A tryptophan on one of the target's helices is the residue to look at first. It offers a broad, flat aromatic surface at one end of the site, and beyond it runs a mixed stretch of small, greasy and acidic side chains. The target is ribonuclease VapC from Pseudomonadota, the toxin half of a toxin-antitoxin pair, and the binder is a 64-residue helical minibinder. Everything here was computed, not measured: the poses were modelled, and a model's own rating of the interface stood in for binding. Whether any of these designs really binds is unknown.

Target sequence: MVVVDTCGWIEWLIDGALAENFKPWLADTEQLLVPTSIQFELYKWVKRERGEVAALETVAWTEQGKVIALDSNIALLAADLALHYRLSFADAIIYASARQHGAELITADDHFEGLDCVTFFRYTGK

Starting binder: NKSPFEQLADSFERRWKESGGKNTDELIQIHLDEFAEKYGLNEIEKSVAFKFLKLLLGRLRERQ

Predicted starting complex, target first:
């Protein structure tokens, strides 16, 4: 089971420098978990950049995975992780969602670099 | 020019209004089957389009 972070979805959408790194994880929809907080970030970003229809289409792509809601167990774990690792609210929810489900977090966000159960891809451009 | 999903959204909204605002998966599936045949959608594209129409229907109902 894996969670692909918002940045990985965006890389796929824009055919960015790391798109090929994220594609295999996004293609394996049976192993793909999707926190609703990632749906929030994708919908907001895509709606701003491309409009509502494109944003709804993006969310429909995320629905090919298993959507997981923010429940109390994830919320409390996220609070602990935020305190311990000094993660933002959004990052803590994403990481807690992965940890609660025994999933690997796949990301290019360096706030997660070096954390347990994280696969990190670094942008090569300078 | 409108994208395929923009066309799908527009044509579905018309069908939904003509139905009197019916809220059924059957309405979605009928519309999807016609669109998929017209544009040659594969199974993954059909699955995405179905979820898209479910989400769109929810948005249309909220705006009534």
């Amino acid at each position: 089971m894996v969670v692909v972070d918002t940045c990985g979805w965006i890389e796929w959408l824009i055919d960015g420098a790391l798109a090929e790194n994220f594609k295999p994880w996004l293609a394996d929809t049976e192993q793909l978990l999707v926190p609703t907080s990632i749906q929030f970030e994708l919908y907001k970003w895509v709606k701003r950049e491309r409009g509502e229809v494109a944003a709804l289409e993006t969310v429909a792509w995320t629905e090919q995975g298993k959507v997981i809601a923010l429940d109390s167990n994830i919320a409390l774990l996220a609070a602990d992780l935020a305190l311990h690792y000094r993660l933002s609210f959004a990052d803590a929810i994403i990481y807690a969602s992965a940890r609660q489900h025994g999933a690997e977090l796949i990301t290019a966000d360096d706030h997660f670099e070096g954390l347990d159960c994280v696969t990190f891809f670094r942008y090569t451009g300078k | 020019n409108k994208s395929p999903f923009e066309q799908l959204a527009d044509s579905f909204e018309r069908r939904w209004k003509e139905s009197g605002g019916k809220n059924t998966d059957e309405l979605i599936q009928i519309h999807l089957d016609e669109f998929a045949e017209k544009y040659g959608l594969n199974e993954i594209e059909k699955s995405v389009a179905f979820k898209f129409l479910k989400l769109l229907l929810g948005r249309l109902r909220e705006r009534q």

The tryptophan is the target's W61. Around it sat A60, V59, E63 and Q64, and further along came L56, E57, V53 and E52, with Y43 and K47 nearby. The binder met this surface mostly with helix 3. There I44 lay against W61, V48 covered A60, W61 and Q64, and K51 sat by A60 and E63. S47 hydrogen-bonded to Q64. F52 reached V53, L56 and E57, L55 covered V59 and A60, and the binder's L56 met the target's own L56. At the far end, R59 and R63 both formed salt bridges with E52; R59 also hydrogen-bonded to Y43 and touched L56, despite having the like-charged K47 close by. Helix 1 added F5 against E57 and E6 against V53. This starting design was the first reference.

The first swap was R61K, on helix 3, where R61 had no steady contact with the target. Once it was made, the binder was predicted to grip the target about as tightly as the reference did. K61 made no steady contact either, and one positive side chain had replaced another, which probably explains the lack of effect. The reference stayed as it was.

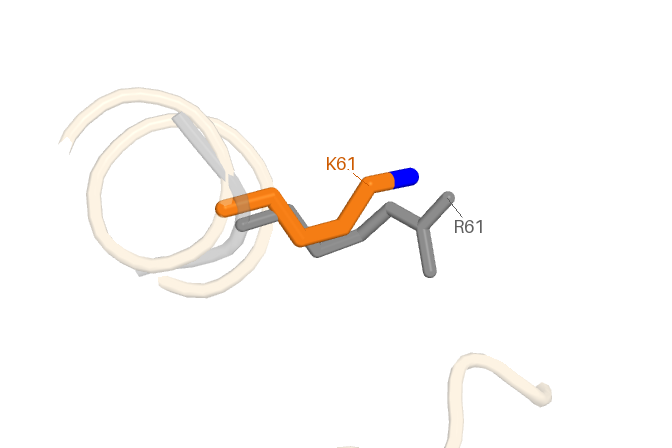
Close-up of R61K, with the old side chain in gray and the new one in orange; target residues would be blue, but none is close enough to be drawn. These views use one predicted model apiece and draw its polar contacts as dashes; some don't hold up in repeat predictions, and the text doesn't count them.

Next came L55E, in the middle of helix 3, where L55 covered V59 and A60. The swap was worth a look because it was predicted to impair binding severely. The model no longer settled on a placement it trusted, so no new contacts could be read. The likely problem was a negative charge set against two nonpolar residues. The reference was kept.

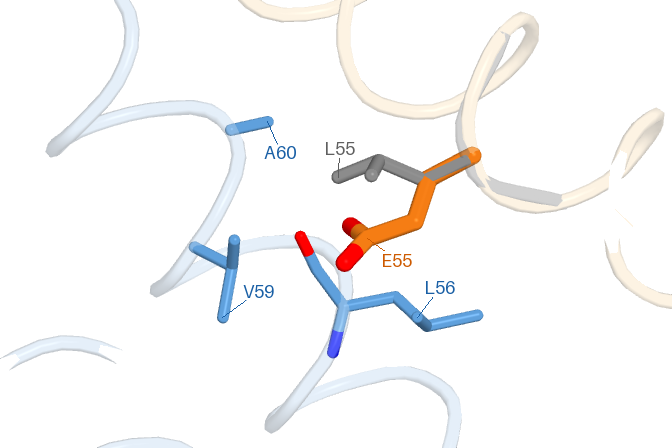
Close-up of L55E, laid onto the earlier design's pose, with the target's L56, V59 and A60.

E6Q + A9E changed two helix 1 positions together. E6 rested on V53, and A9 only grazed the same residue. The double mutant showed sharply reduced predicted binding, again without a trustworthy pose. One swap removed a charge and the other added one beside a nonpolar valine; the latter may have hurt, but the pair cannot be separated. Neither swap was carried forward.

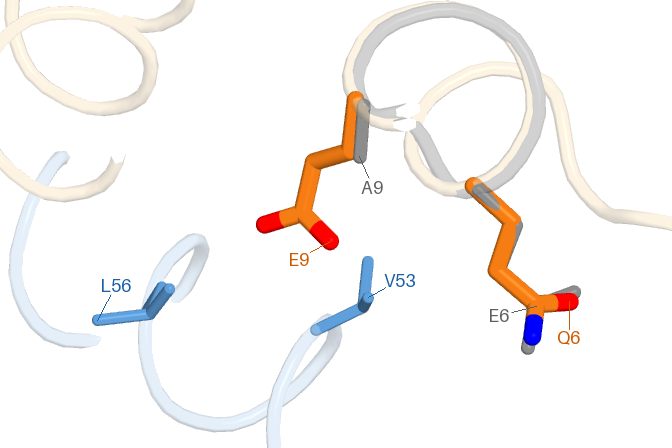
Close-up of E6Q + A9E, laid onto the earlier design's pose, with the target's V53 and L56.

I44K + K51A followed on helix 3. I44 lay against W61, while K51 sat beside A60 and E63. Once both swaps were made, the binder was predicted to grip the target more tightly than the reference did. K44 still lay against W61, and A51 still touched A60 and E63. A lysine has a long carbon chain that can cover an aromatic ring while its charge stays in water, which may have helped, though the two swaps were never tested apart. Both were kept, and this double mutant became the reference.

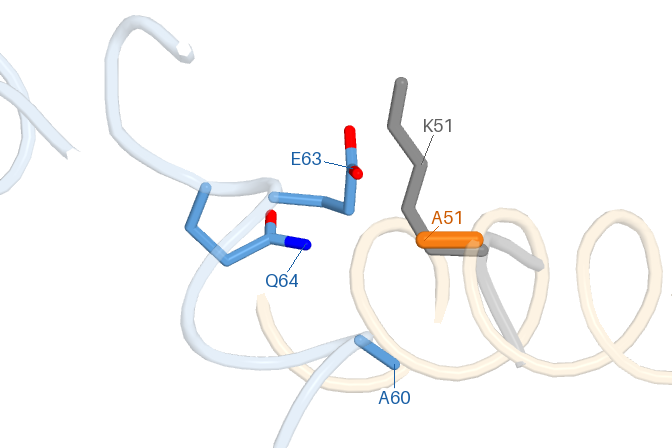
Close-up of K51A, with the target's A60, E63 and Q64.

S3T altered the loop ahead of helix 1, where S3 had no steady contact with the target. It was worth a look as a small change, and it was not predicted to move binding. T3 stayed clear of the target too, so adding one methyl group there probably had little to act on. The reference was unchanged.

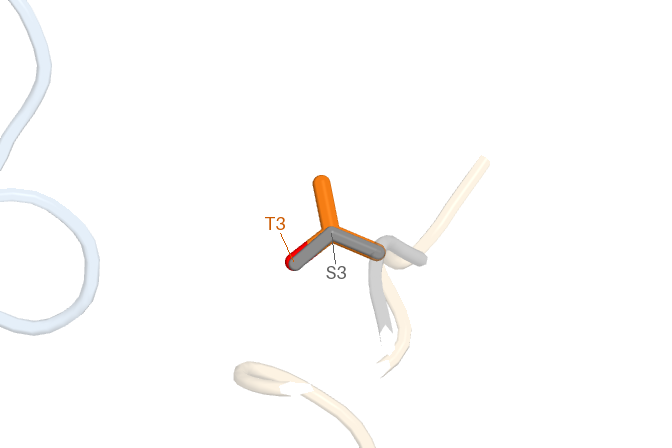
Close-up of S3T, with no target residue close enough to be drawn.

A9M returned to helix 1, at the alanine that just grazed V53. The mutant showed reduced predicted binding. M9 did gain a fuller contact with V53, but the binder's L56 lost its contact with the target's L56. The larger side chain may have been too bulky for that spot, costing more elsewhere than it gained. A9 was retained.

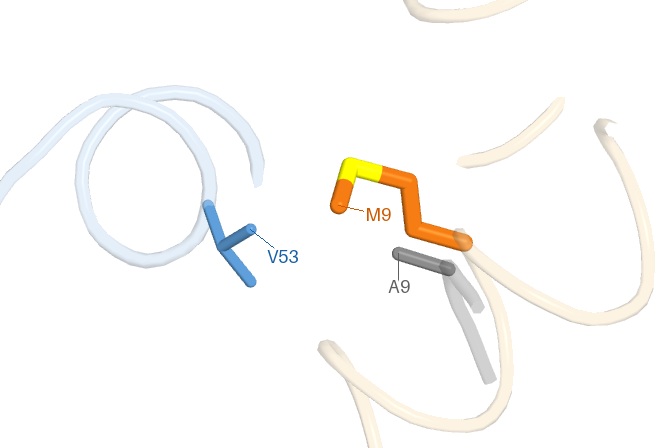
Close-up of A9M, with the target's V53.

V48R replaced the valine that covered A60, W61 and Q64. Once it was made, the binder was predicted to grip the target more loosely than the reference did. R48 kept W61 and Q64 but lost A60, and K44 lost its place on W61. A long, charged side chain was probably a poor stand-in for a compact, nonpolar one here. V48 stayed.

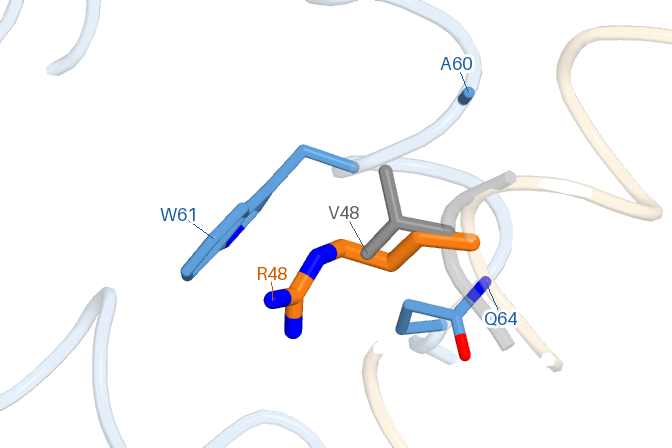
Close-up of V48R, with the target's A60, W61 and Q64.

W16F changed an aromatic residue on helix 1 that had no steady contact with the target. The swap was worth a look because it was predicted to improve binding. F16 did not touch the target either, so the contacts do not explain the gain; any benefit may have come through the binder's own fold. W16F was kept alongside I44K and K51A, and the reference now carried all three.

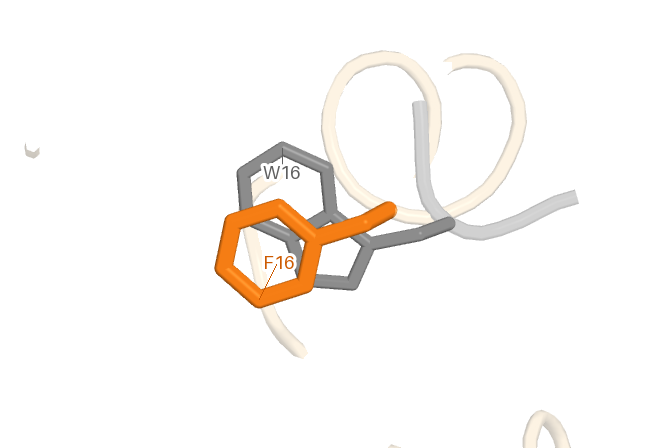
Close-up of W16F, with no target residue close enough to be drawn.

E13K + T24V paired a charge reversal on helix 1 with a polar-to-nonpolar change on helix 2. Neither E13 nor T24 had a steady contact with the target. The double mutant showed essentially unchanged predicted binding. K13 and V24 made no steady contacts, which probably left the interface little to respond to. The reference stood.

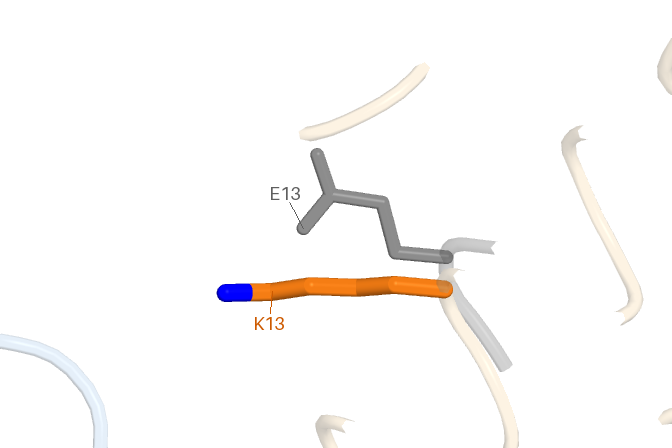
Close-up of E13K, with no target residue close enough to be drawn.

S19A + K22R fell at the end of helix 1 and in the loop after it, and neither original residue had a steady target contact. Once both swaps were made, the binder was predicted to grip the target about as tightly as the reference did. A19 and R22 also stayed off the target, and the arginine preserved the lysine's positive charge. Neither swap was adopted.

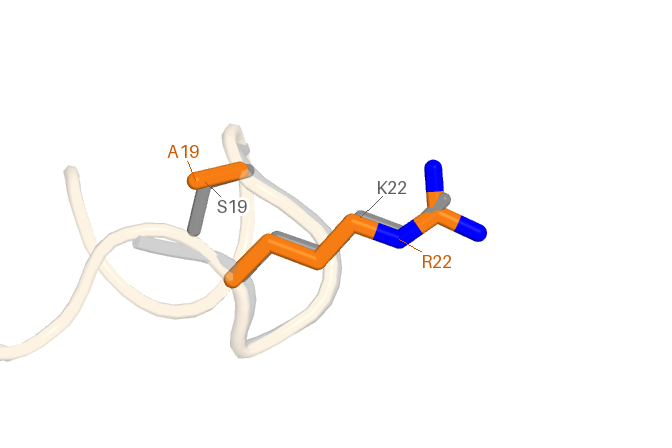
Close-up of S19A + K22R, with no target residue close enough to be drawn.

N23H + H31N altered a loop residue and a helix 2 residue, both without steady target contacts. The pair was worth a look for its exchange of polar side chains, and it was not predicted to move binding. H23 and N31 remained out of steady contact, so the interface itself was probably undisturbed. The reference did not change.

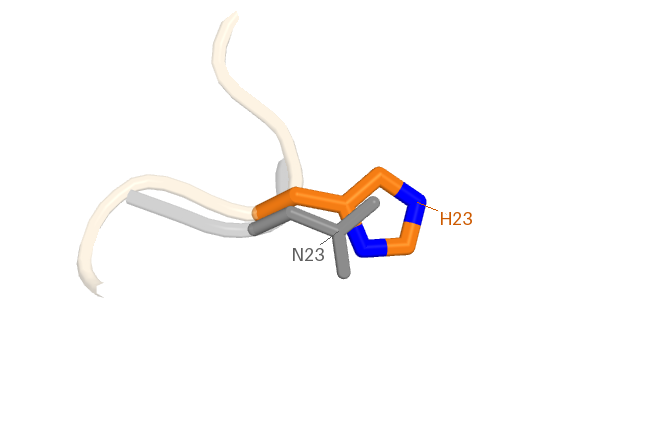
Close-up of N23H, with no target residue close enough to be drawn.

N23H was then made alone, at the same loop position without a steady target contact. This mutant showed about the same predicted binding as the reference. H23 again found nothing steady on the target, in keeping with a position outside the interface. N23 was retained.

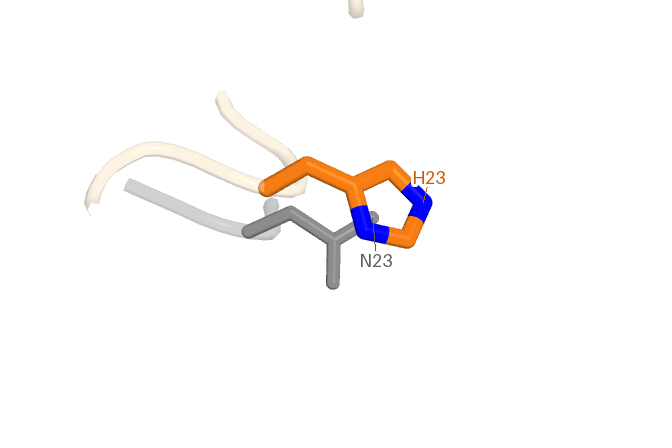
Close-up of N23H, made alone, with no target residue close enough to be drawn.

S3T came round again, this time on the reference carrying W16F; S3 still had no steady target contact. Once it was made, the binder was predicted to grip the target about as tightly as the reference did. T3 made no steady contact, and so small a change probably mattered little at a site away from the target. S3 remained.

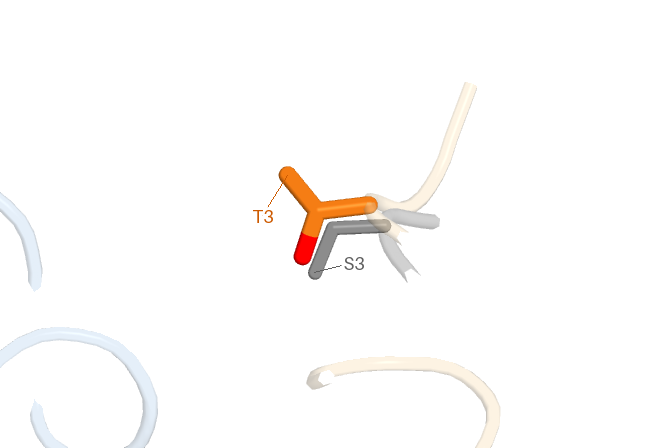
Close-up of S3T in the background carrying W16F, with no target residue close enough to be drawn.

V48Q + R63Y touched two working positions on helix 3. V48 covered A60, W61 and Q64, and R63 held a salt bridge with E52. The pair was worth a look because it was predicted to impair binding severely. Q48 gained a hydrogen bond to the backbone of E57 and kept A60 and W61, but lost Q64. Y63 made no steady contact, S47 lost its hydrogen bond to Q64, and R59 lost L56. Losing the positive charge that faced E52 probably contributed, but the share of each swap is unknown. Both were dropped.

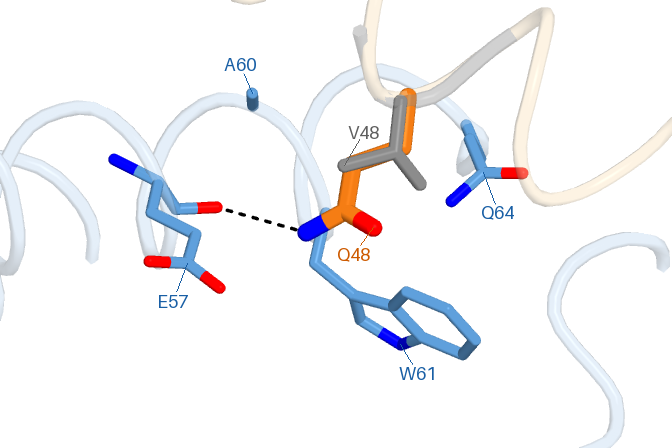
Close-up of V48Q, with the target's E57, A60, W61 and Q64.

N23H + E26A combined the loop swap with the loss of a charge on helix 2, and neither N23 nor E26 had a steady target contact. The double mutant showed predicted binding much like the reference's. H23 and A26 were equally detached, so removing that negative charge probably had no nearby partner to affect. The reference was kept.

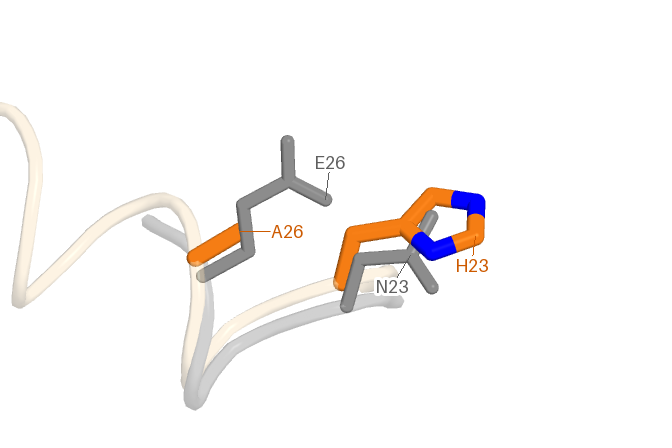
Close-up of N23H + E26A, with no target residue close enough to be drawn.

K44R + F52Y went back to the contact surface. K44 lay on W61 and hydrogen-bonded to the backbone of A27, while F52 touched V53, L56 and E57. Once both swaps were made, the binder was predicted to grip the target more loosely than the reference did. R44 kept W61 but lost A27, Y52 lost V53, and the binder's L56 lost the target's L56. Tyrosine's added hydroxyl may have suited that greasy patch poorly, though K44R could equally share the blame. K44 and F52 stayed.

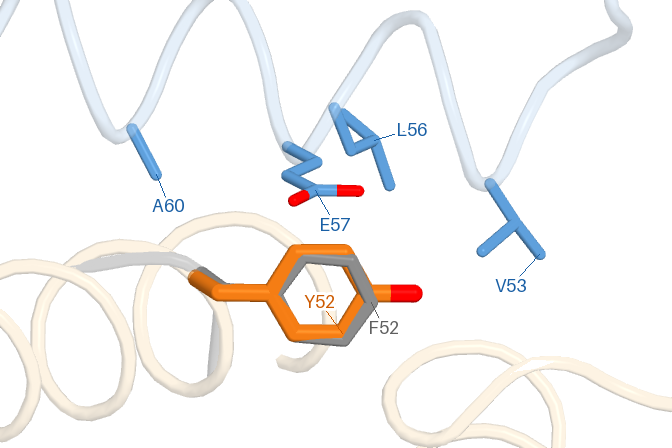
Close-up of F52Y, with the target's V53, L56, E57 and A60.

K46I put a nonpolar residue on helix 3 in place of a lysine with no steady target contact. It was worth a look, though it was not predicted to move binding. I46 made no steady contact either; with no target surface to cover, its greasier side chain probably had nothing to gain. K46 was retained.

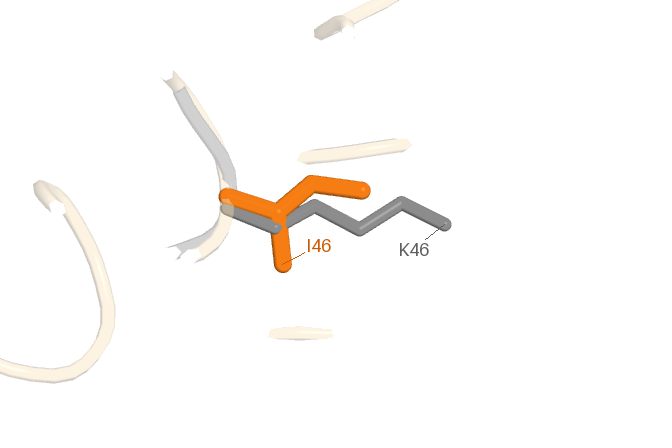
Close-up of K46I, with no target residue close enough to be drawn.

S11K placed a positive charge on helix 1, where S11 had no steady target contact. The mutant showed little or no change in predicted binding. K11 did not reach the target steadily, so its charge probably lacked a partner. The reference held.

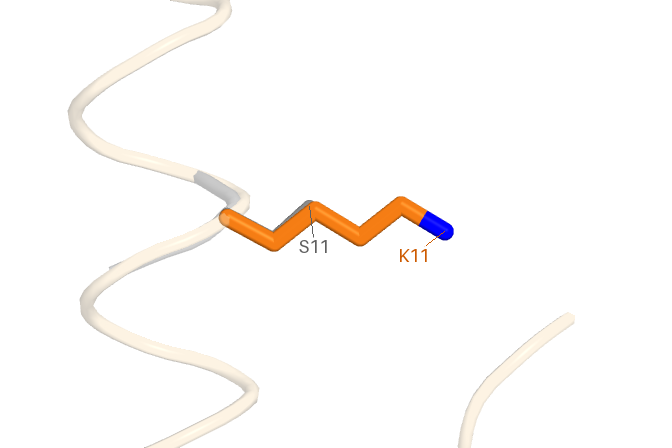
Close-up of S11K, with no target residue close enough to be drawn.

The best design overall was therefore the start plus I44K, K51A and W16F, and it was predicted to bind far better than the start did.

Final binder: NKSPFEQLADSFERRFKESGGKNTDELIQIHLDEFAEKYGLNEKEKSVAFAFLKLLLGRLRERQ

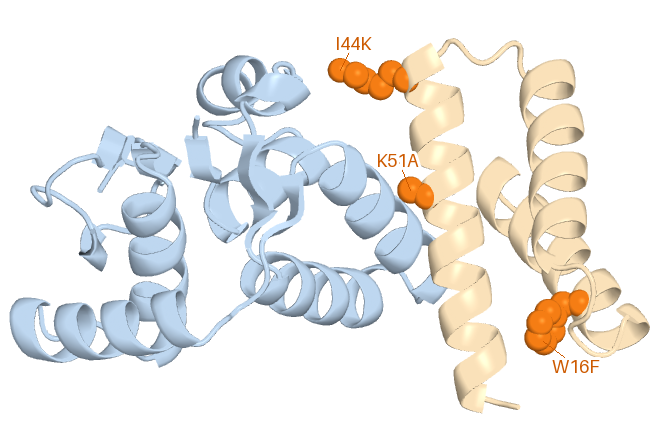
The whole final complex, with the target in pale blue, the binder in pale orange and the side chains that differ from the start as orange spheres.

What did this target want from a binder? The predictions favored a helix whose middle was compact and nonpolar. L55 belonged over V59 and A60, where a glutamate was heavily penalized. V48 belonged against A60, W61 and Q64; arginine there was predicted to weaken binding, and glutamine fared badly too, although it was tested only alongside R63Y. F52 and L56 covered the greasy patch around V53 and L56, and F52Y did poorly in company with K44R.

At W61, a lysine at position 44 was part of the improved design, with its chain on the ring and a hydrogen bond to the backbone of A27. Alanine at position 51 was small enough to sit by A60 and E63. Those two swaps arrived together, so their separate worth stayed open. At the acidic end, R59 and R63 supplied positive charge to E52, and the one mutant that gave up R63 fell sharply, though it changed V48 as well.

On helix 1, F5 and E6 lay against E57 and V53, and position 9 was best left small: methionine was predicted to weaken binding, and glutamate failed in a pair with E6Q. The things to avoid were charge over the nonpolar center, bulk at position 9 and the loss of positive charge facing E52. Swaps away from the target were mostly neutral. W16F was the exception, a reminder that a residue can matter to the prediction without touching the target.